Scientist: The target is a DUF2716 domain-containing protein from Actinomycetes, possibly just one domain of it.

Its sequence is: MSVETLGYSEHRQVWHRFYADFAFRPSTDRFQWPGISEPSGSVTWSLTALDDDPEYRLDRLVSVVRRGLTACADELYALDWHHDAYRFPTAAKDWPLSPFPDGDYYIYLTPDFRLGTFGHPWEYTLCVFGEALVTAISAELTEVLGEPLRRSA

Our starting minibinder, 90 residues long, is: MLRRLIALLEEVRAEPDSALAMVKAHFIGVTEEYLAKEEAGPPSPAARRDMANQLKRNFRFLKKYASPENAAVVDRIEAVVEELVAELRQ

Co-folded model of the target and the binder:
């Protein structure tokens, strides 16, 4: 299996489910952030540390998240708000998108919607959810990004 | 320079509720917030660095969504952002 762009019907179904399951409310109003109901057990980091040493820290962030996701899943959705969405195997050499929210909400999700990452471009944060993924990468993410901003009970 | 940036950002044409409209609104908002801080007194070195980083991030976001009809104004915004960033990092 290779990276596949979602067809119209699946694209609509996946986004409809994401909006419903996460109560997704995109907004530039900071009082509305993060604009999702963060899953229980999730942990959220600020991405502002990337501003200080972007080449090293960005590469490290991408590596940590991809390794964690690969350890936890064989297949992912990659969602780019207002753009194409993808389905891909974690074994793929080149992944669509990135965990870094490059001007949009970037999301990696397992097909059951229980494990992944939510990148918020305006708050400039990365929310990690799913117990296995949180356990696998929290220590390394904290080394790269500093202490988490918040944890969801 | 901050007021010129806001005026240029207001010239960006974006469909309502689009990603470009959200980038535009956010970029204007953070610029206005910093302008208000500056008018209240000299910002700290940390606030200056944060603003420089926000300018670069928000311009990158704007350029990602820019349509061809906005190309000329995006070029002008880039020039103003580069000058502001250079000044903020002195």

Where does it sit?

Colleague: Its second and third helices lie against a site made mostly of loops, including the target's P26 to T28, W81 to H83, D102 to D104, and W122. All structures and outcomes here are computed rather than measured. Each design mutates the template, our best binder so far, and is compared with it.

Scientist: What does F to V at position 61 do?

Colleague: Predicted binding is reduced. F61, on helix 3, rests against the target's D102, G103 and W122. Valine probably cannot span that surface, and no reliable pose emerges.

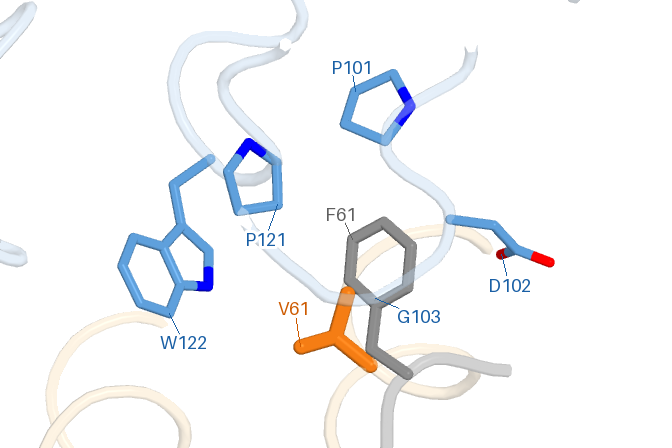
F to V at position 61 near target D102, G103 and W122, with old side chains gray, new ones orange and target residues blue. Each close-up shows one of several predicted models, with close polar atoms joined by dashes; the discussion ignores those that don't recur across predictions.

Scientist: And V to F at position 23?

Colleague: Predicted binding is essentially unchanged. This helix 2 residue keeps touching the target's W122 and now reaches G103, while the binder's R60 loses target F100. The template keeps valine.

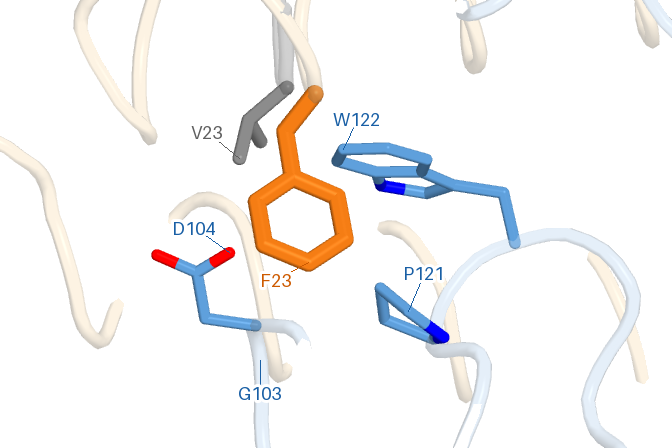
V to F at position 23, beside target G103 and W122.

Scientist: K to Y at position 64?

Colleague: Computed binding goes down, with no dependable pose. K64 hydrogen-bonds to the target's Y106 and the backbone of D102. A rigid, neutral ring likely cannot replace a flexible amine in this acidic region.

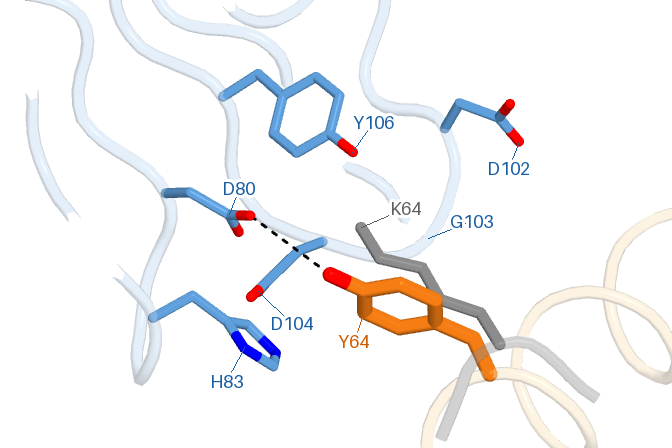
K to Y at position 64, near target D102, D104 and Y106.

Scientist: What about R to P at position 57 with Y to F at position 65?

Colleague: The pair underperforms in silico, leaving the placement uncertain. Proline removes a salt bridge to target D51 and may distort helix 3. Phenylalanine lacks the hydroxyl for hydrogen bonding to target D104. Either could be responsible.

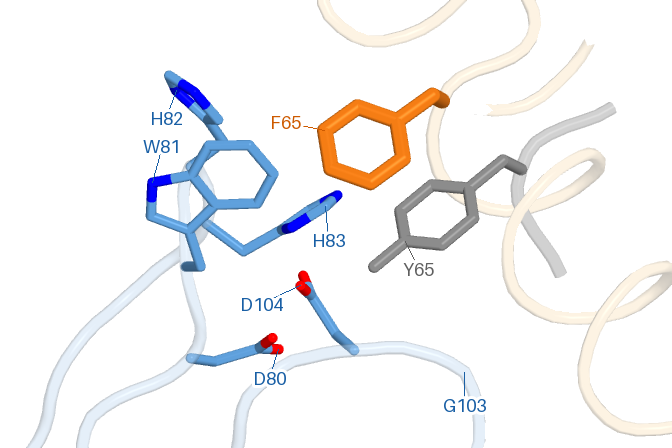
Y to F at position 65, near target H83, G103 and D104.

Scientist: R to Q at position 60, together with F to Y at position 61?

Colleague: Predicted affinity increases greatly, and this becomes the template. The contacts don't explain it. Q60 gives up arginine's contact with target F100 and salt bridge to D102. Y61 stays against target D102 and G103 but leaves W122, and binder A19 loses its backbone hydrogen bond to target H82. Neither mutation can be credited alone.

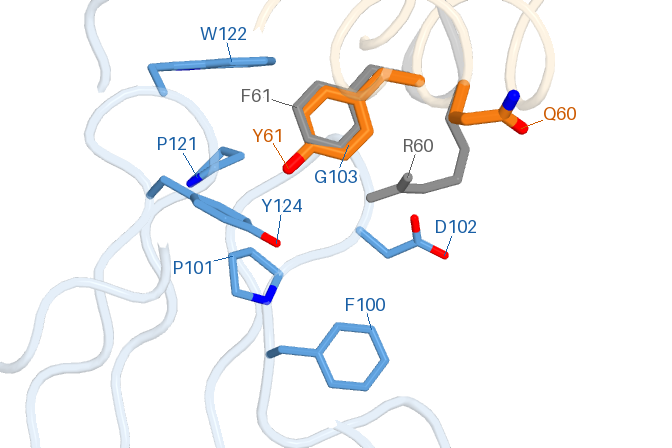
R to Q at position 60 and F to Y at position 61, near target F100, D102, G103 and W122.

Scientist: D to S at position 17, plus E to F at position 33?

Colleague: Computed binding drops sharply, and the pose is unresolved. D17, in a binder loop, hydrogen-bonds through the backbone to target H82, which serine could in principle preserve. Phenylalanine cannot keep E33's salt bridge to target R30, making it a plausible but unproven cause.

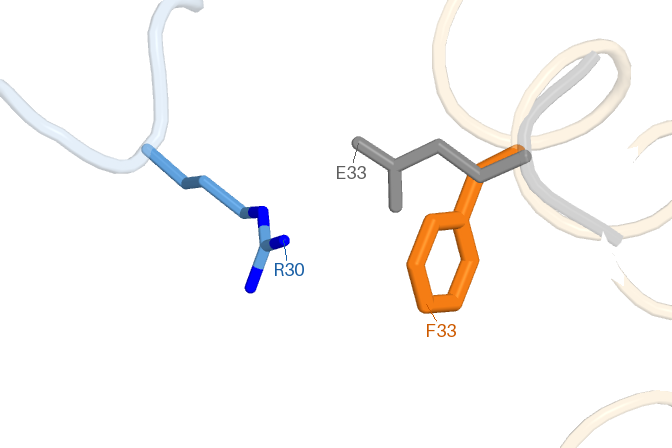
E to F at position 33 near target R30, overlaid on the template's pose.

Scientist: How about A to L at position 25 and H to S at position 26?

Colleague: Together they are predicted to be very harmful, yielding no trustworthy pose. A25 only grazes the target's T28, whereas H26 nestles against T28, W33 and W122. Serine may leave that aromatic patch uncovered, or leucine may crowd T28.

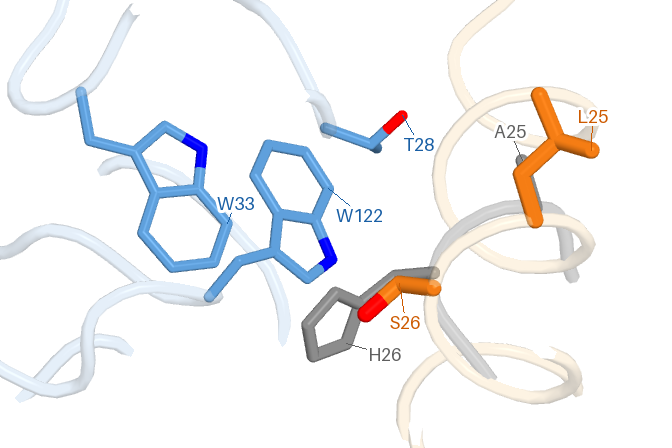
A to L at position 25 and H to S at position 26, near target T28, W33 and W122.

Scientist: A to R at position 19 with H to D at position 26?

Colleague: Predicted binding is greatly reduced, without a settled pose. A19 sits against target H82, where arginine may not fit. Aspartate, meanwhile, puts a charge where the H26 ring met the target's tryptophans.

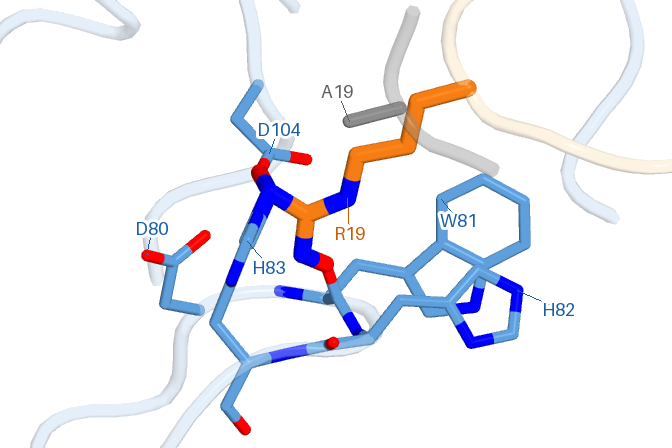
A to R at position 19, near target W81, H82 and H83.

Scientist: A to E at position 25, by itself?

Colleague: Predicted binding is improved, so E25 joins the template. Where alanine hardly reached target T28, glutamate lies against it and forms a hydrogen bond. A longer, polar side chain seems to suit threonine's hydroxyl.

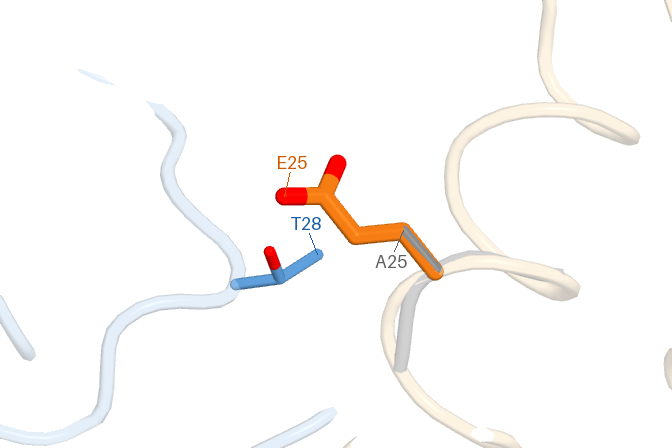
A to E at position 25, beside target T28.

Scientist: F to Q at position 59?

Colleague: Predicted affinity decreases steeply, and no firm pose is found. F59 has no lasting target contact, so the interface offers no explanation. It may support the binder's own fold.

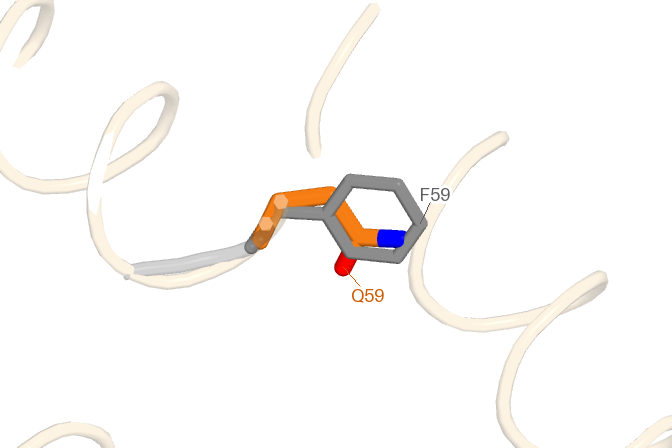
F to Q at position 59, overlaid on the template's pose, with no target residue close enough to show.

Scientist: A to E at position 19 and R to E at position 57?

Colleague: This design badly underperforms in silico, with no convincing placement. R57 pairs with target D51 and leans on Y124, so reversing its charge probably brings repulsion. E19 could also crowd target H82.

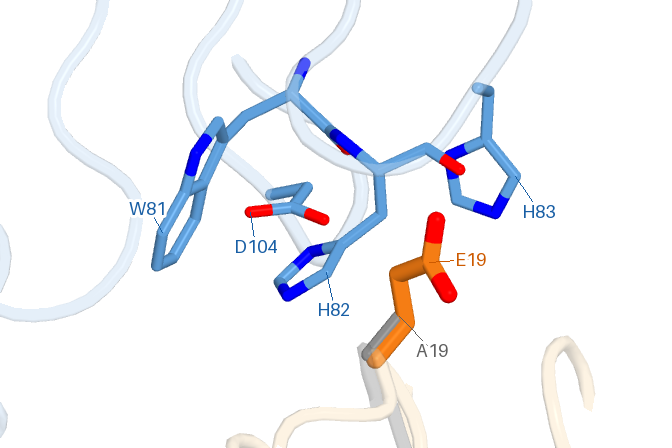
A to E at position 19 near target W81 and H82, overlaid on the template's pose.

Scientist: Y to N at position 65?

Colleague: Computed binding goes down a long way. Tyrosine's packing against target H83 and G103 gives way to hydrogen bonds with H83 and the G103 backbone. Despite new contacts elsewhere, binder K64 loses its bonds to target D102, and binder H26 leaves target T28. Hydrogen bonds apparently cannot replace the ring.

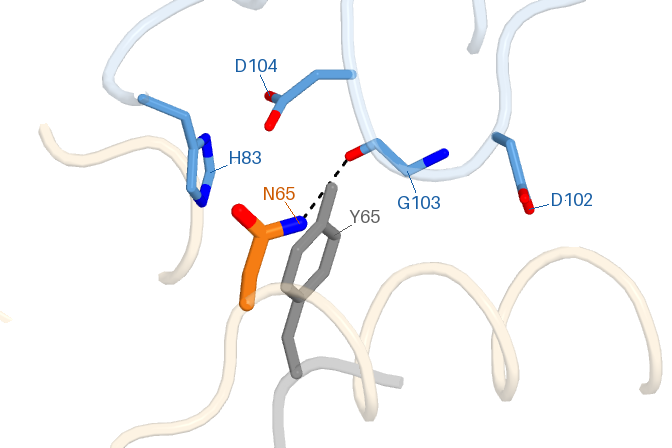
Y to N at position 65, beside target H83 and G103.

Scientist: A to Y at position 19, with R to Y at position 57?

Colleague: Predicted binding is severely reduced, and the pose is again uncertain. Y19 adds bulk beside target H82, while Y57 cannot form a salt bridge with target D51. Their effects can't be separated.

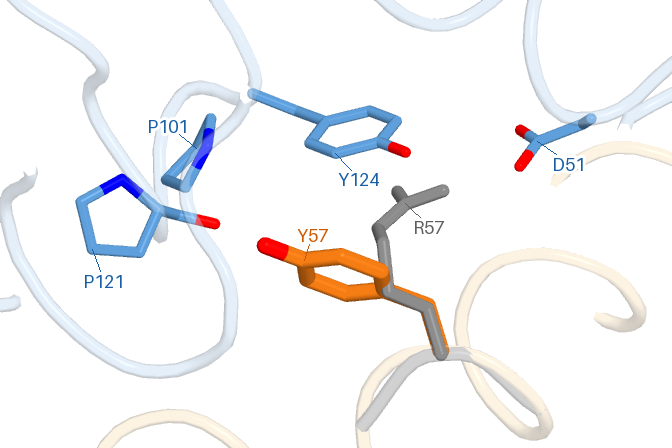
R to Y at position 57 near target D51 and Y124, overlaid on the template's pose.

Scientist: M to E at position 22 and E to G at position 33?

Colleague: Predicted affinity falls heavily, and the binder adopts a different pose. M22 covered the target's S27, T28, W81 and W122, whereas E22 touches and hydrogen-bonds to H82. G33 loses the salt bridge to target R30. Losing either the nonpolar packing or the charge pair could explain the shift.

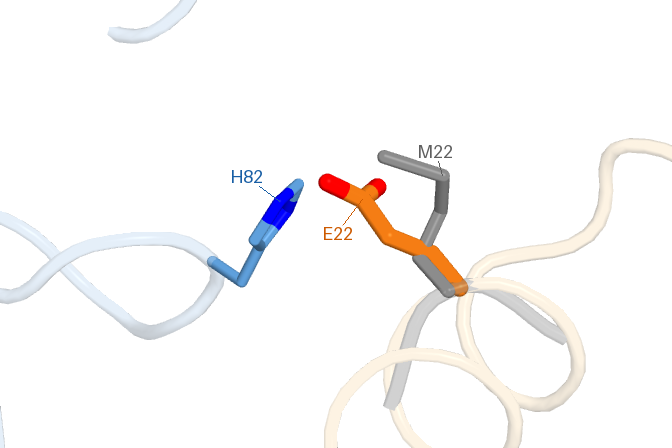
M to E at position 22 beside target H82, with the old binder overlaid on the new pose.

Scientist: Y to I at position 65?

Colleague: That is predicted to be very harmful. Isoleucine only brushes target H83 and G103, and binder K64 loses its salt bridge to target D102, although contacts appear elsewhere. Taken with asparagine, this suggests that the ring's reach and flat shape matter.

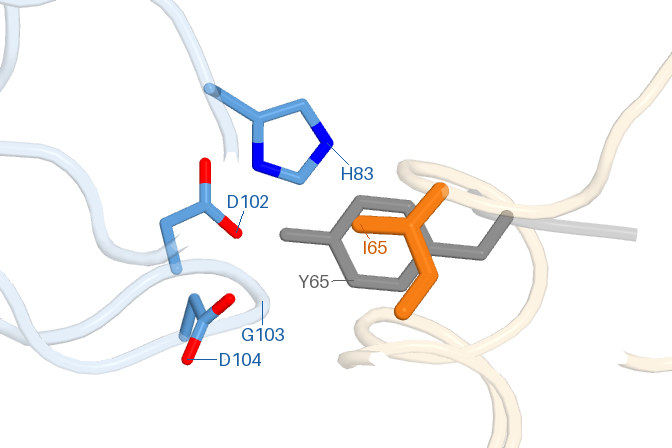
Y to I at position 65, near target H83, D102 and G103.

Scientist: M to W at position 22, plus R to K at position 49?

Colleague: This outperforms the template in silico and replaces it. W22 keeps methionine's contacts and extends to target P26 and H82. K49, on helix 3, forms a salt bridge with target D52, where arginine had no stable contact. Broader packing and the charge pair may both contribute.

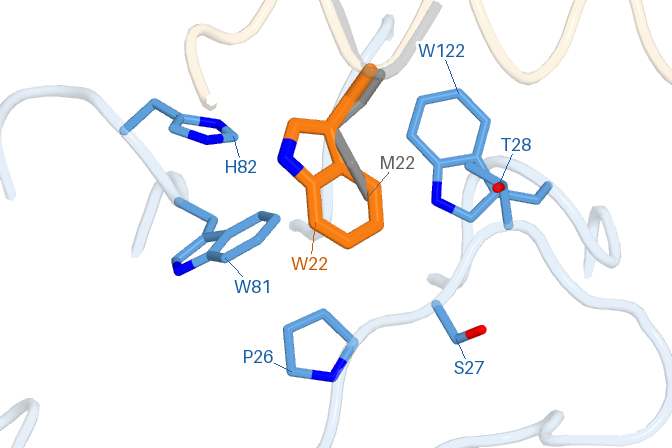
M to W at position 22, among target P26, S27, T28, W81, H82 and W122.

Scientist: N to Q at position 53 with R to K at position 57?

Colleague: Computed binding goes down sharply, with no reliable pose. N53 and R57 both contact target D51. Glutamine is longer, and lysine lacks arginine's flat guanidinium group, so retaining polarity and charge may not preserve the fit.

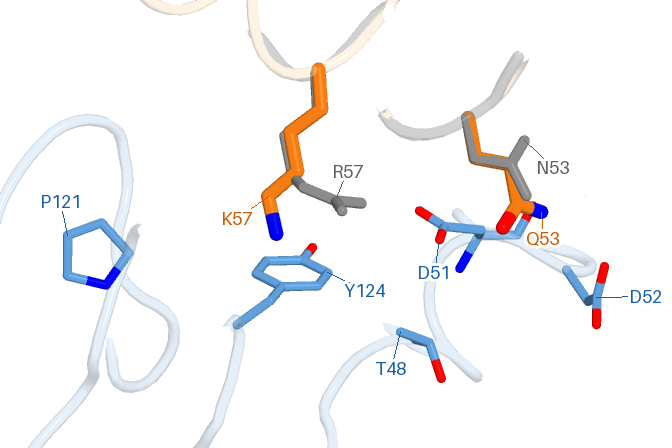
N to Q at position 53 and R to K at position 57 near target D51 and Y124, overlaid on the template's pose.

Scientist: Which design is best overall?

Colleague: The one carrying W22, E25, K49, Q60 and Y61. Its predicted binding is greatly improved over the start, and its interface is modelled with confidence.

Its sequence is: MLRRLIALLEEVRAEPDSALAWVKEHFIGVTEEYLAKEEAGPPSPAARKDMANQLKRNFQYLKKYASPENAAVVDRIEAVVEELVAELRQ

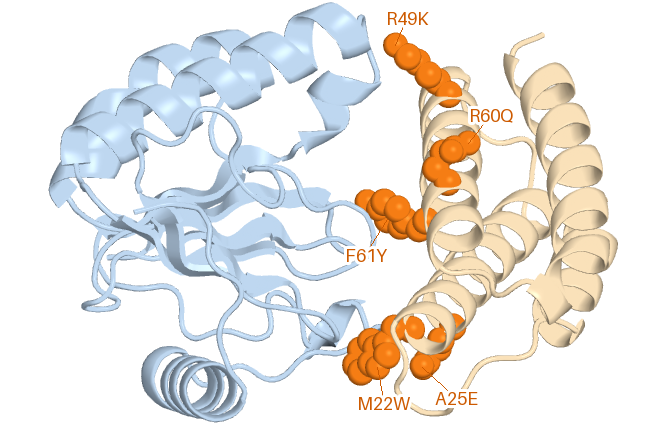
The final complex, with the target pale blue, the binder pale orange and side chains that differ from the start as orange spheres.

Scientist: So what does this target want from a binder?

Colleague: The predictions favor aromatic rings against its loops: the binder's Y65 on target H83 and G103, Y61 on D102, G103 and W122, W22 on the patch around W81, and H26 on W33 and W122. They also favor polar partners: binder E25 for target T28, K64 for D102 and Y106, R57 for D51, K49 for D52, and E33 for R30. Support for binder positions 22, 26, 33, 49 and 57 comes only from paired mutations, as does the case for keeping A19 small.

The predictions argue against replacing the rings at binder positions 61 and 65 with smaller side chains, swapping K64 for tyrosine, or making F59 polar, even though it has no steady contact with the target.